# Tuning a nanobody against a folate pathway kinase

The target is 2-amino-4-hydroxy-6-hydroxymethyldihydropteridine pyrophosphokinase from Spirochaetia, an enzyme of folate biosynthesis.

Target sequence: MITAIVAVGSNIDPEENVEKTIELLKRDFPFVYASDFIRTEPDGYKDQPDFLNGAICLRTNFDRSQLELYLKDTEIKLGRVKGPIKAGPRTIDLDLVIWNGQVVHDDYRQKDYTRKPVDQLLKELNMRLADS

The binder is a 120-residue nanobody that starts as: QVQLVESGGGLVQAGGSLRLSCAASGSLSSPNIMGWYRQAPGKQRELVAAIFAGGPTDYGDFVKGRFTISRGNAKNTVYLQMNSLSVEDTAVYYCAAEYITGTGPDELYWGQGTQVTVSS

Predicted starting complex, target first:
Amino acid sequence: MITAIVAVGSNIDPEENVEKTIELLKRDFPFVYASDFIRTEPDGYKDQPDFLNGAICLRTNFDRSQLELYLKDTEIKLGRVKGPIKAGPRTIDLDLVIWNGQVVHDDYRQKDYTRKPVDQLLKELNMRLADS
Amino acid sequence: QVQLVESGGGLVQAGGSLRLSCAASGSLSSPNIMGWYRQAPGKQRELVAAIFAGGPTDYGDFVKGRFTISRGNAKNTVYLQMNSLSVEDTAVYYCAAEYITGTGPDELYWGQGTQVTVSS
């Protein structure tokens, strides 16, 4: 199995949608654990609700591509509450950030709302990043 | 190789208590995660409790404050204090430990399980 850390963001019913996401992941993966979540202002386009941002660690037998597809499918399932009018506001964003001790998403280096939750999990796991 | 040795299971009356223990051996490093899963006949294995190297704990929703996980001073031993037991808690309880390598697959180990039986 590989340990992965996934960044999580939501600005539509964020507490409910984050809880649903954690429950779904716990069904499919062992030892799922979530960081503290923080409230942040939207990045870029400011005319939308504030986000709840955090990170989730999980362990999987998927390869990286399979996990990224799983995460995309989960976003679609949770984000498709409405009909076919353009994708609505984000019910959940799931981005793979750490894969097998390696940073695989630039937001870890560029966004405090991604780095801080991920760093919390690295500390709580006593996990070191490769090549750092 | 890494071995997990469980103890403390048995028969207890409803409302009673048990304390489970698990010790990991065979590695120079401490596990990054230790915890307990349970499986009743015909059911899927479910998380009971986990403790992470940094100290955080997590519990299955059914625990409802009745169980407490703790780690021994050596950090290779985990305990589960189980209070207010009911017949629904009857299951085989498995210790689990994970070692995160950072350079390859993580090493997840399971104990053989210890039976907990709660009589009414």
């Amino acid at each position: 199995m590989i340990t992965a850390i996934v960044a999580v963001g939501s600005n539509i019913d964020p507490e409910e949608n984050v809880e649903k996401t954690i429950e779904l992941l716990k069904r499919d993966f062992p030892f799922v654990y979530a960081s503290d979540f923080i409230r942040t202002e939207p990045d870029g386009y400011k005319d939308q609700p504030d986000f709840l941002n955090g990170a989730i660690c999980l362990r999987t037998n998927f390869d990286r591509s399979q996990l990224e597809l799983y995460l995309k499918d989960t976003e679609i399932k949770l984000g498709r509450v409405k009909g076919p009018i353009k994708a609505g506001p984000r019910t959940i964003d799931l981005d793979l950030v750490i894969w097998n001790g390696q940073v695989v998403h630039d937001d870890y280096r560029q966004k405090d709302y991604t780095r801080k939750p991920v760093d919390q999990l690295l500390k709580e796991l006593n996990m070191r990043l490769a090549d750092s | 190789q890494v071995q997990l040795v469980e103890s403390g299971g048995g028969l207890v009356q409803a409302g009673g208590s048990l304390r489970l223990s698990c010790a990991a051996s065979g590695s120079l490093s401490s596990p990054n995660i230790m915890g307990w899963y349970r499986q009743a006949p015909g059911k899927q294995r479910e998380l009971v409790a986990a403790i992470f190297a940094g100290g955080p704990t997590d519990y299955g929703d059914f625990v409802k404050g009745r169980f407490t996980i703790s780690r021994g001073n050596a950090k290779n031993t985990v305990y589960l204090q189980m209070n207010s037991l009911s017949v629904e808690d009857t299951a085989v309880y498995y210790c689990a430990a994970e070692y995160i390598t950072g350079t390859g697959p993580d090493e997840l180990y399971w104990g053989q399980g210890t039976q907990v039986t709660v009589s009414s």

The site on the target combines strand residues (T3, F31, Y33, R59), helix residues (K26, E124, L125) and loop residues (M1, N100, N126, M127). Numbering runs sequentially along each chain and follows no antibody scheme.

Every structure and change in binding here is predicted, not measured. Each mutant is made from, and compared with, the best design so far, called the template.

## 1. P105F/L108V

In the nanobody's CDR3 loop, P105 grazes target M1 and I2, while L108 rests against M1. The pair is disfavored by the calculation. No reliable bound structure emerges, and the effects of the two mutations cannot be separated.

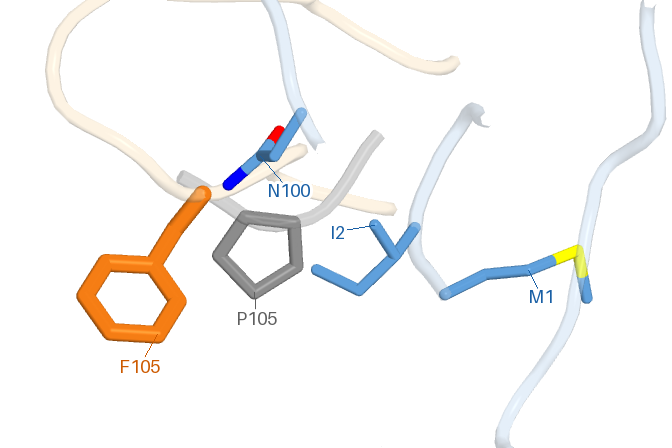
P105F beside target M1, I2 and N100, with the old side chain gray, the new one orange and target residues blue. The close-ups each come from a single predicted structure, whose polar contacts are dashed; the text goes by what most predictions agree on, which may be fewer bonds.

## 2. L108Q

Here only L108, the neighbor of target M1, changes. Glutamine is predicted to impair binding. Its placement is uncertain, but a polar amide is plausibly a poorer partner for methionine than leucine is.

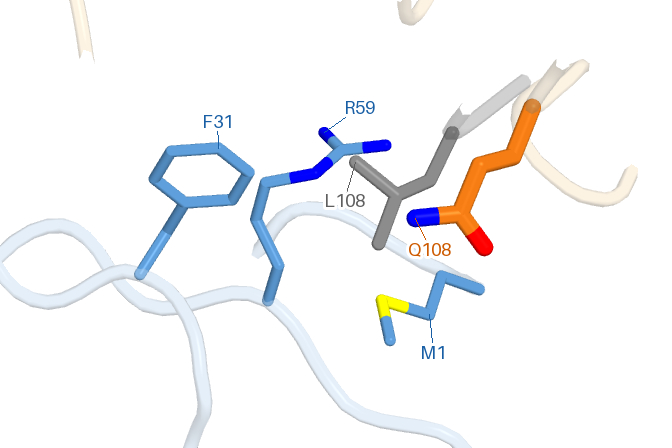
L108Q with target M1, F31 and R59.

## 3. G104L/D106R

Binder G104 brushes target I2 and N100, while binder D106 hydrogen-bonds to target M1 and T3 and forms a salt bridge with R59. The modelled interface deteriorates, leaving no dependable pose. Repulsion between the new arginine and target R59 is a likely factor, though losing glycine may also matter.

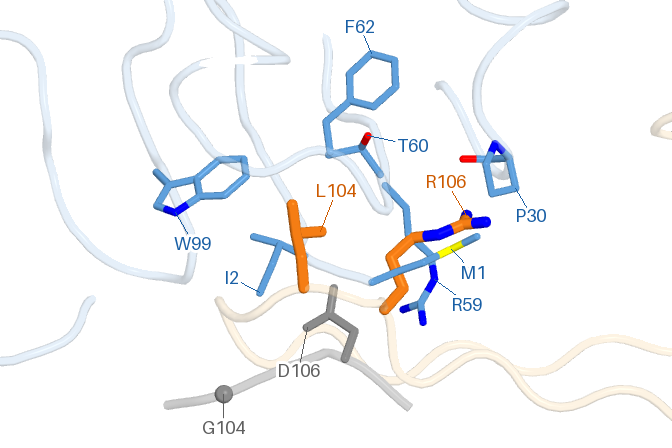
G104L/D106R overlaid on the template's pose, near target M1, I2, P30 and R59.

## 4. E98K

E98 in CDR3 lies against target F31 and pairs with the positive charge of R59. The calculation disfavors lysine. The new contacts are unresolved, but reversing the charge probably turns attraction into repulsion.

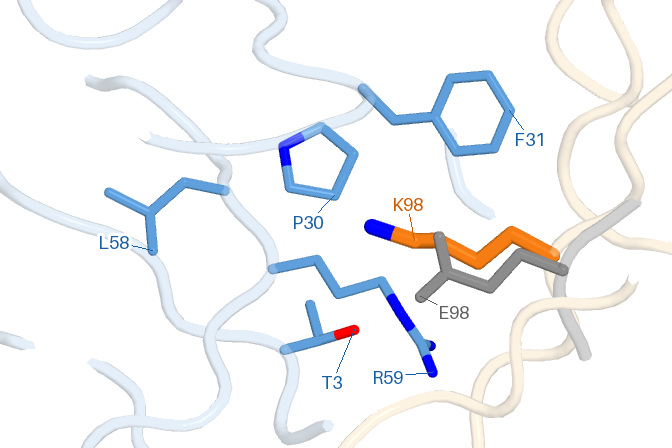
E98K overlaid on the template's pose, near target T3, F31 and R59.

## 5. F52Y

F52 in CDR2 sits against target Y33 and L125, and tyrosine adds a hydroxyl to its ring. Predicted binding suffers, and the complex cannot be modelled with confidence. This largely hydrophobic patch may have little room for an extra polar group.

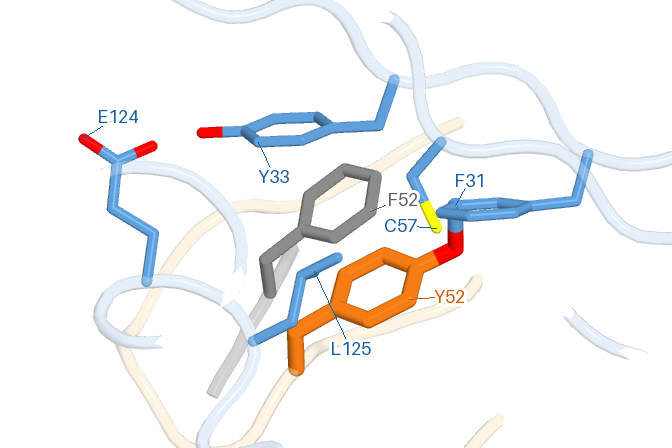
F52Y with target F31, Y33, E124 and L125.

## 6. D58E

Binder D58 forms a salt bridge with target K26. Glutamate keeps the charge and adds a methylene. The change is disfavored by the calculation. With no trustworthy structure, one can only suggest that reach matters as well as charge.

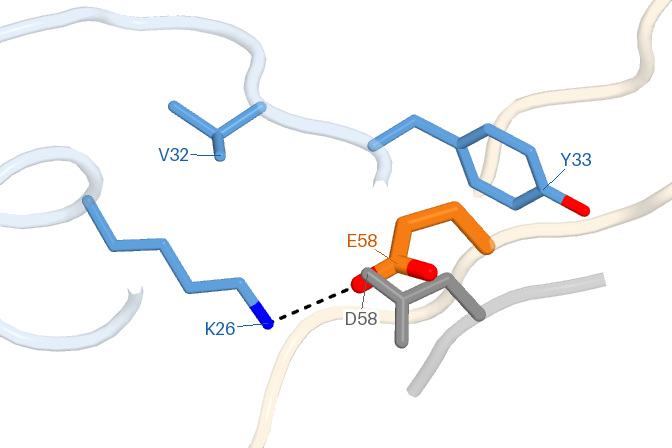
D58E with target K26, V32 and Y33.

## 7. F52I

Isoleucine replaces the binder ring that meets target Y33 and L125. This is predicted to impair binding. The pose is uncertain, but a side chain that branches next to the backbone may fit poorly here.

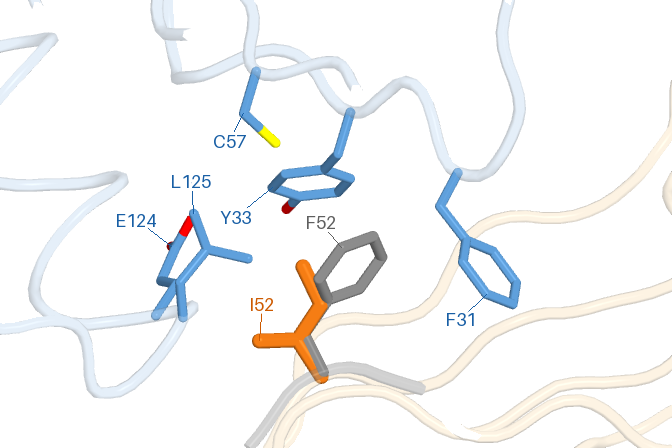
F52I overlaid on the template's pose, near target F31, Y33 and L125.

## 8. I100V/L108P

Binder I100 nestles among target T3, L125 and M127, and binder L108 contacts target M1. The modelled interface deteriorates and no clear pose remains. Both mutations trim hydrophobic side chains, and proline also constrains the backbone, so either could be responsible.

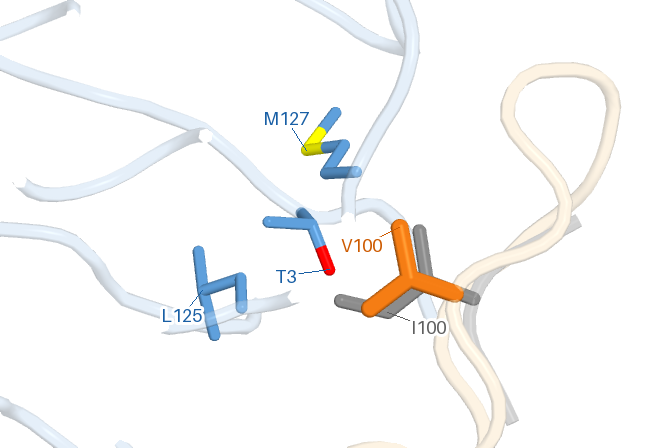
I100V overlaid on the template's pose, near target T3, L125 and M127.

## 9. I100L/G104R

This mutant reshapes I100, next to target T3, L125 and M127, and enlarges G104, which skims target I2 and N100. The calculation disfavors it without settling on a structure. Altered packing or lost loop flexibility could explain the result.

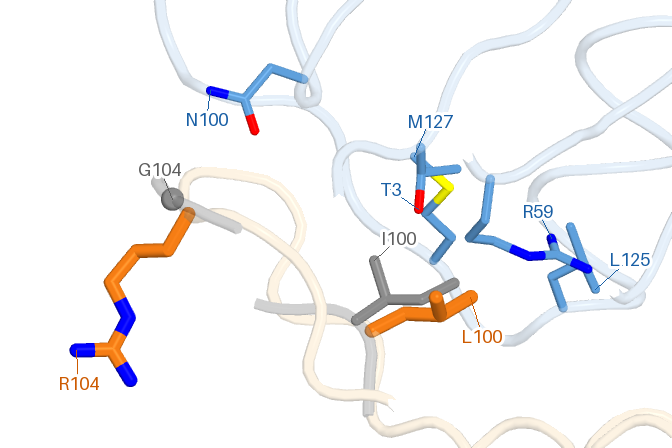
I100L/G104R with target T3, R59, N100, L125 and M127.

## 10. F52L/E107P

Binder F52 leans on target Y33 and L125, whereas binder E107 has no lasting target contact. The modelled interface improves greatly, and this mutant becomes the template.

L52 keeps the ring's partners and adds target E124, while P107 lightly touches target R59. Binder Y37 and A50 lose their packing against target F31. Leucine may fit the patch better and proline may steady CDR3, but neither can take the credit alone.

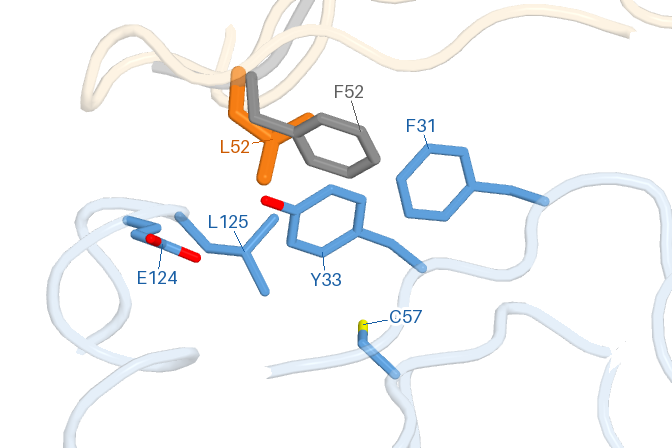
F52L with target F31, Y33, E124 and L125.

## 11. P105D

Binder P105 makes only glancing contact with target M1 and I2. Aspartate is predicted to improve binding and joins the template. It touches the same residues just as lightly, and binder D106 loses its salt bridge to target R59, so the contacts do not explain the gain.

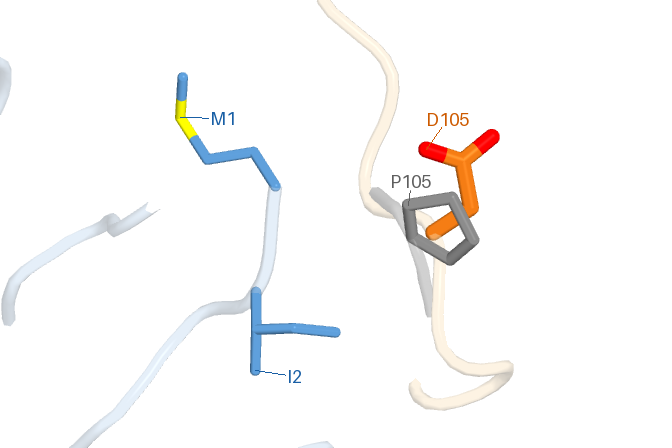
P105D with target M1 and I2.

## 12. I100W

Tryptophan takes the place of binder I100, amid target T3, L125 and M127. The calculation strongly disfavors it. No reliable pose is found, and the indole is probably too bulky for this spot.

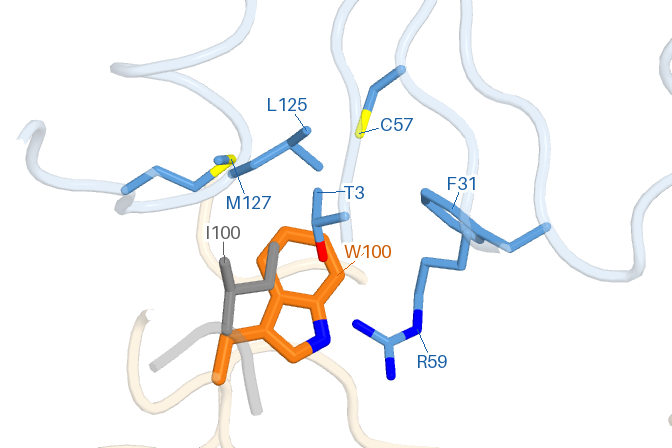
I100W with target T3, F31, L125 and M127.

## 13. D106S

Binder D106 hydrogen-bonds to target T3 through its side chain, and to target M1 and R59 through its backbone. With serine, the modelled interface deteriorates sharply.

The backbone bonds survive, but those to T3 vanish. Binder I100 also leaves T3, and binder Y99 loses a bond to R59. New links from binder D58, G102 and D105 to target K26, G101 and M1, respectively, do not compensate. The carboxylate appears to anchor CDR3 at T3.

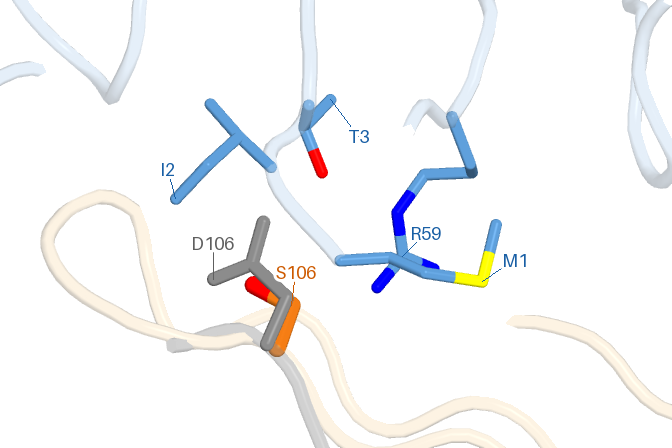
D106S with target M1, I2, T3 and R59.

## 14. M34V

M34 in CDR1 has no consistent contact with the target. Valine is favored by the calculation and is carried forward. It makes no steady contact either, but framework residue D61 gains a salt bridge with target K26. The effect may be indirect, through packing within the nanobody.

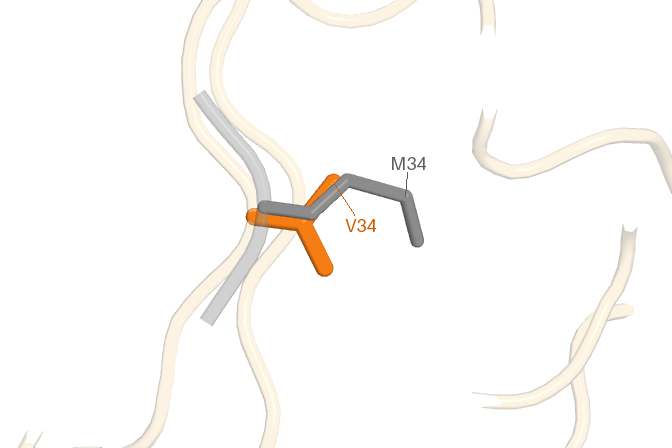
M34V, with no target residue close enough to be drawn.

## 15. G104A/D105A

The backbone of binder G104 now hydrogen-bonds to target N100, and binder D105 grazes target M1 and I2. The two alanines are predicted to impair binding severely.

Binder T103 takes over the bond to N100, but binder Y99 and D106 lose their backbone bonds to target R59, and D106 loses its bond to the backbone of target T3. This suggests a shifted loop, which either mutation could cause.

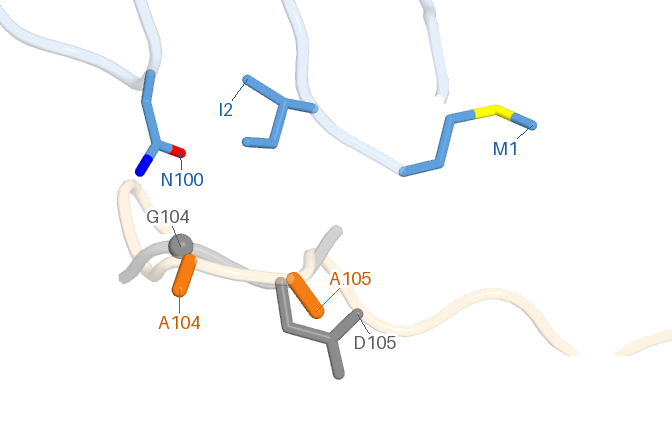
G104A/D105A with target M1, I2 and N100.

## 16. L52I

In the current template, L52 fits against target F31, Y33, E124 and L125. Its isomer is strongly disfavored by the calculation. I52 touches the same residues, so the contacts offer no explanation. As with F52I, branching near the backbone may be the problem.

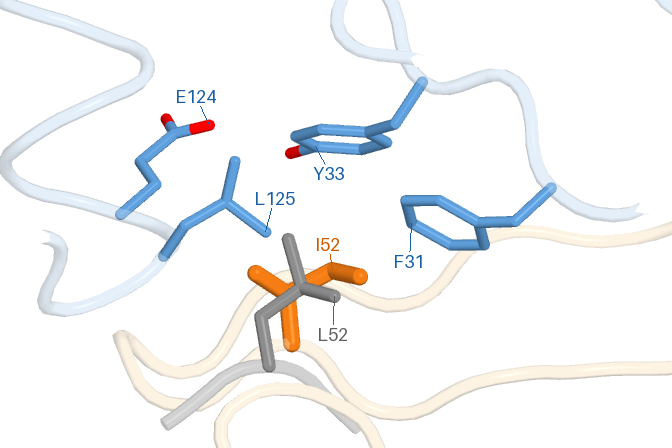
L52I with target F31, Y33, E124 and L125.

## 17. P56M

P56 in CDR2 rests on target E124. Methionine causes a large drop in predicted binding, with no convincing pose. Proline may shape the turn that lets binder G54 bond to the backbone of E124.

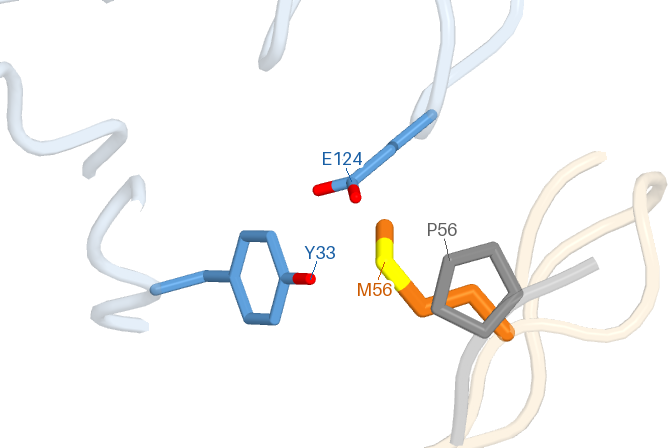
P56M overlaid on the template's pose, near target Y33 and E124.

## The resulting design

The best design carries M34V/F52L/P105D/E107P. The calculation strongly favors it over the start, and its interface is modelled with confidence.

Final sequence: QVQLVESGGGLVQAGGSLRLSCAASGSLSSPNIVGWYRQAPGKQRELVAAILAGGPTDYGDFVKGRFTISRGNAKNTVYLQMNSLSVEDTAVYYCAAEYITGTGDDPLYWGQGTQVTVSS

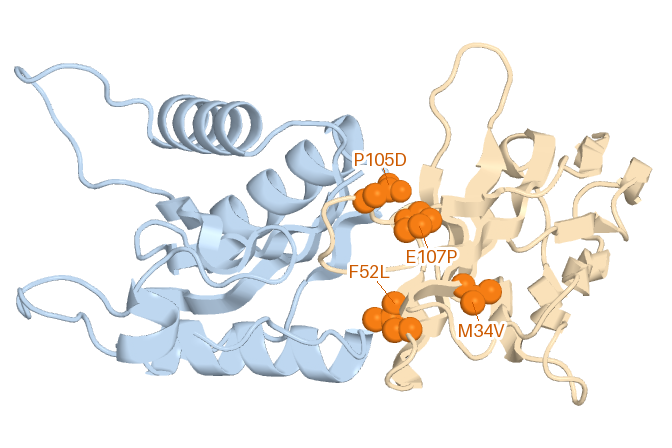
The final complex, with the target pale blue, the binder pale orange and side chains that differ from the start as orange spheres.

## What this target wants

The predictions favor hydrophobic side chains of a particular shape around target L125. Leucine suits binder position 52, at least alongside P107, and isoleucine remains the choice at binder position 100, although valine and leucine appear there only in double mutants.

Polar contacts surround this patch. The models favor an acid at binder position 98 facing target R59, and aspartate at 106 facing target T3. Binder D61 pairs with target K26, and the binder's backbone bonds to target M1, R59, N100 and E124. The preferred supporting residues in the nanobody are V34, P56, D58, G104, D105 and L108, though G104 is never varied alone.

In the binder, the predictions argue against positive charge near target R59, tyrosine or isoleucine at 52, tryptophan at 100, serine at 106 and glutamine at 108. Even conservative swaps such as D58E and L52I are expected to cost binding.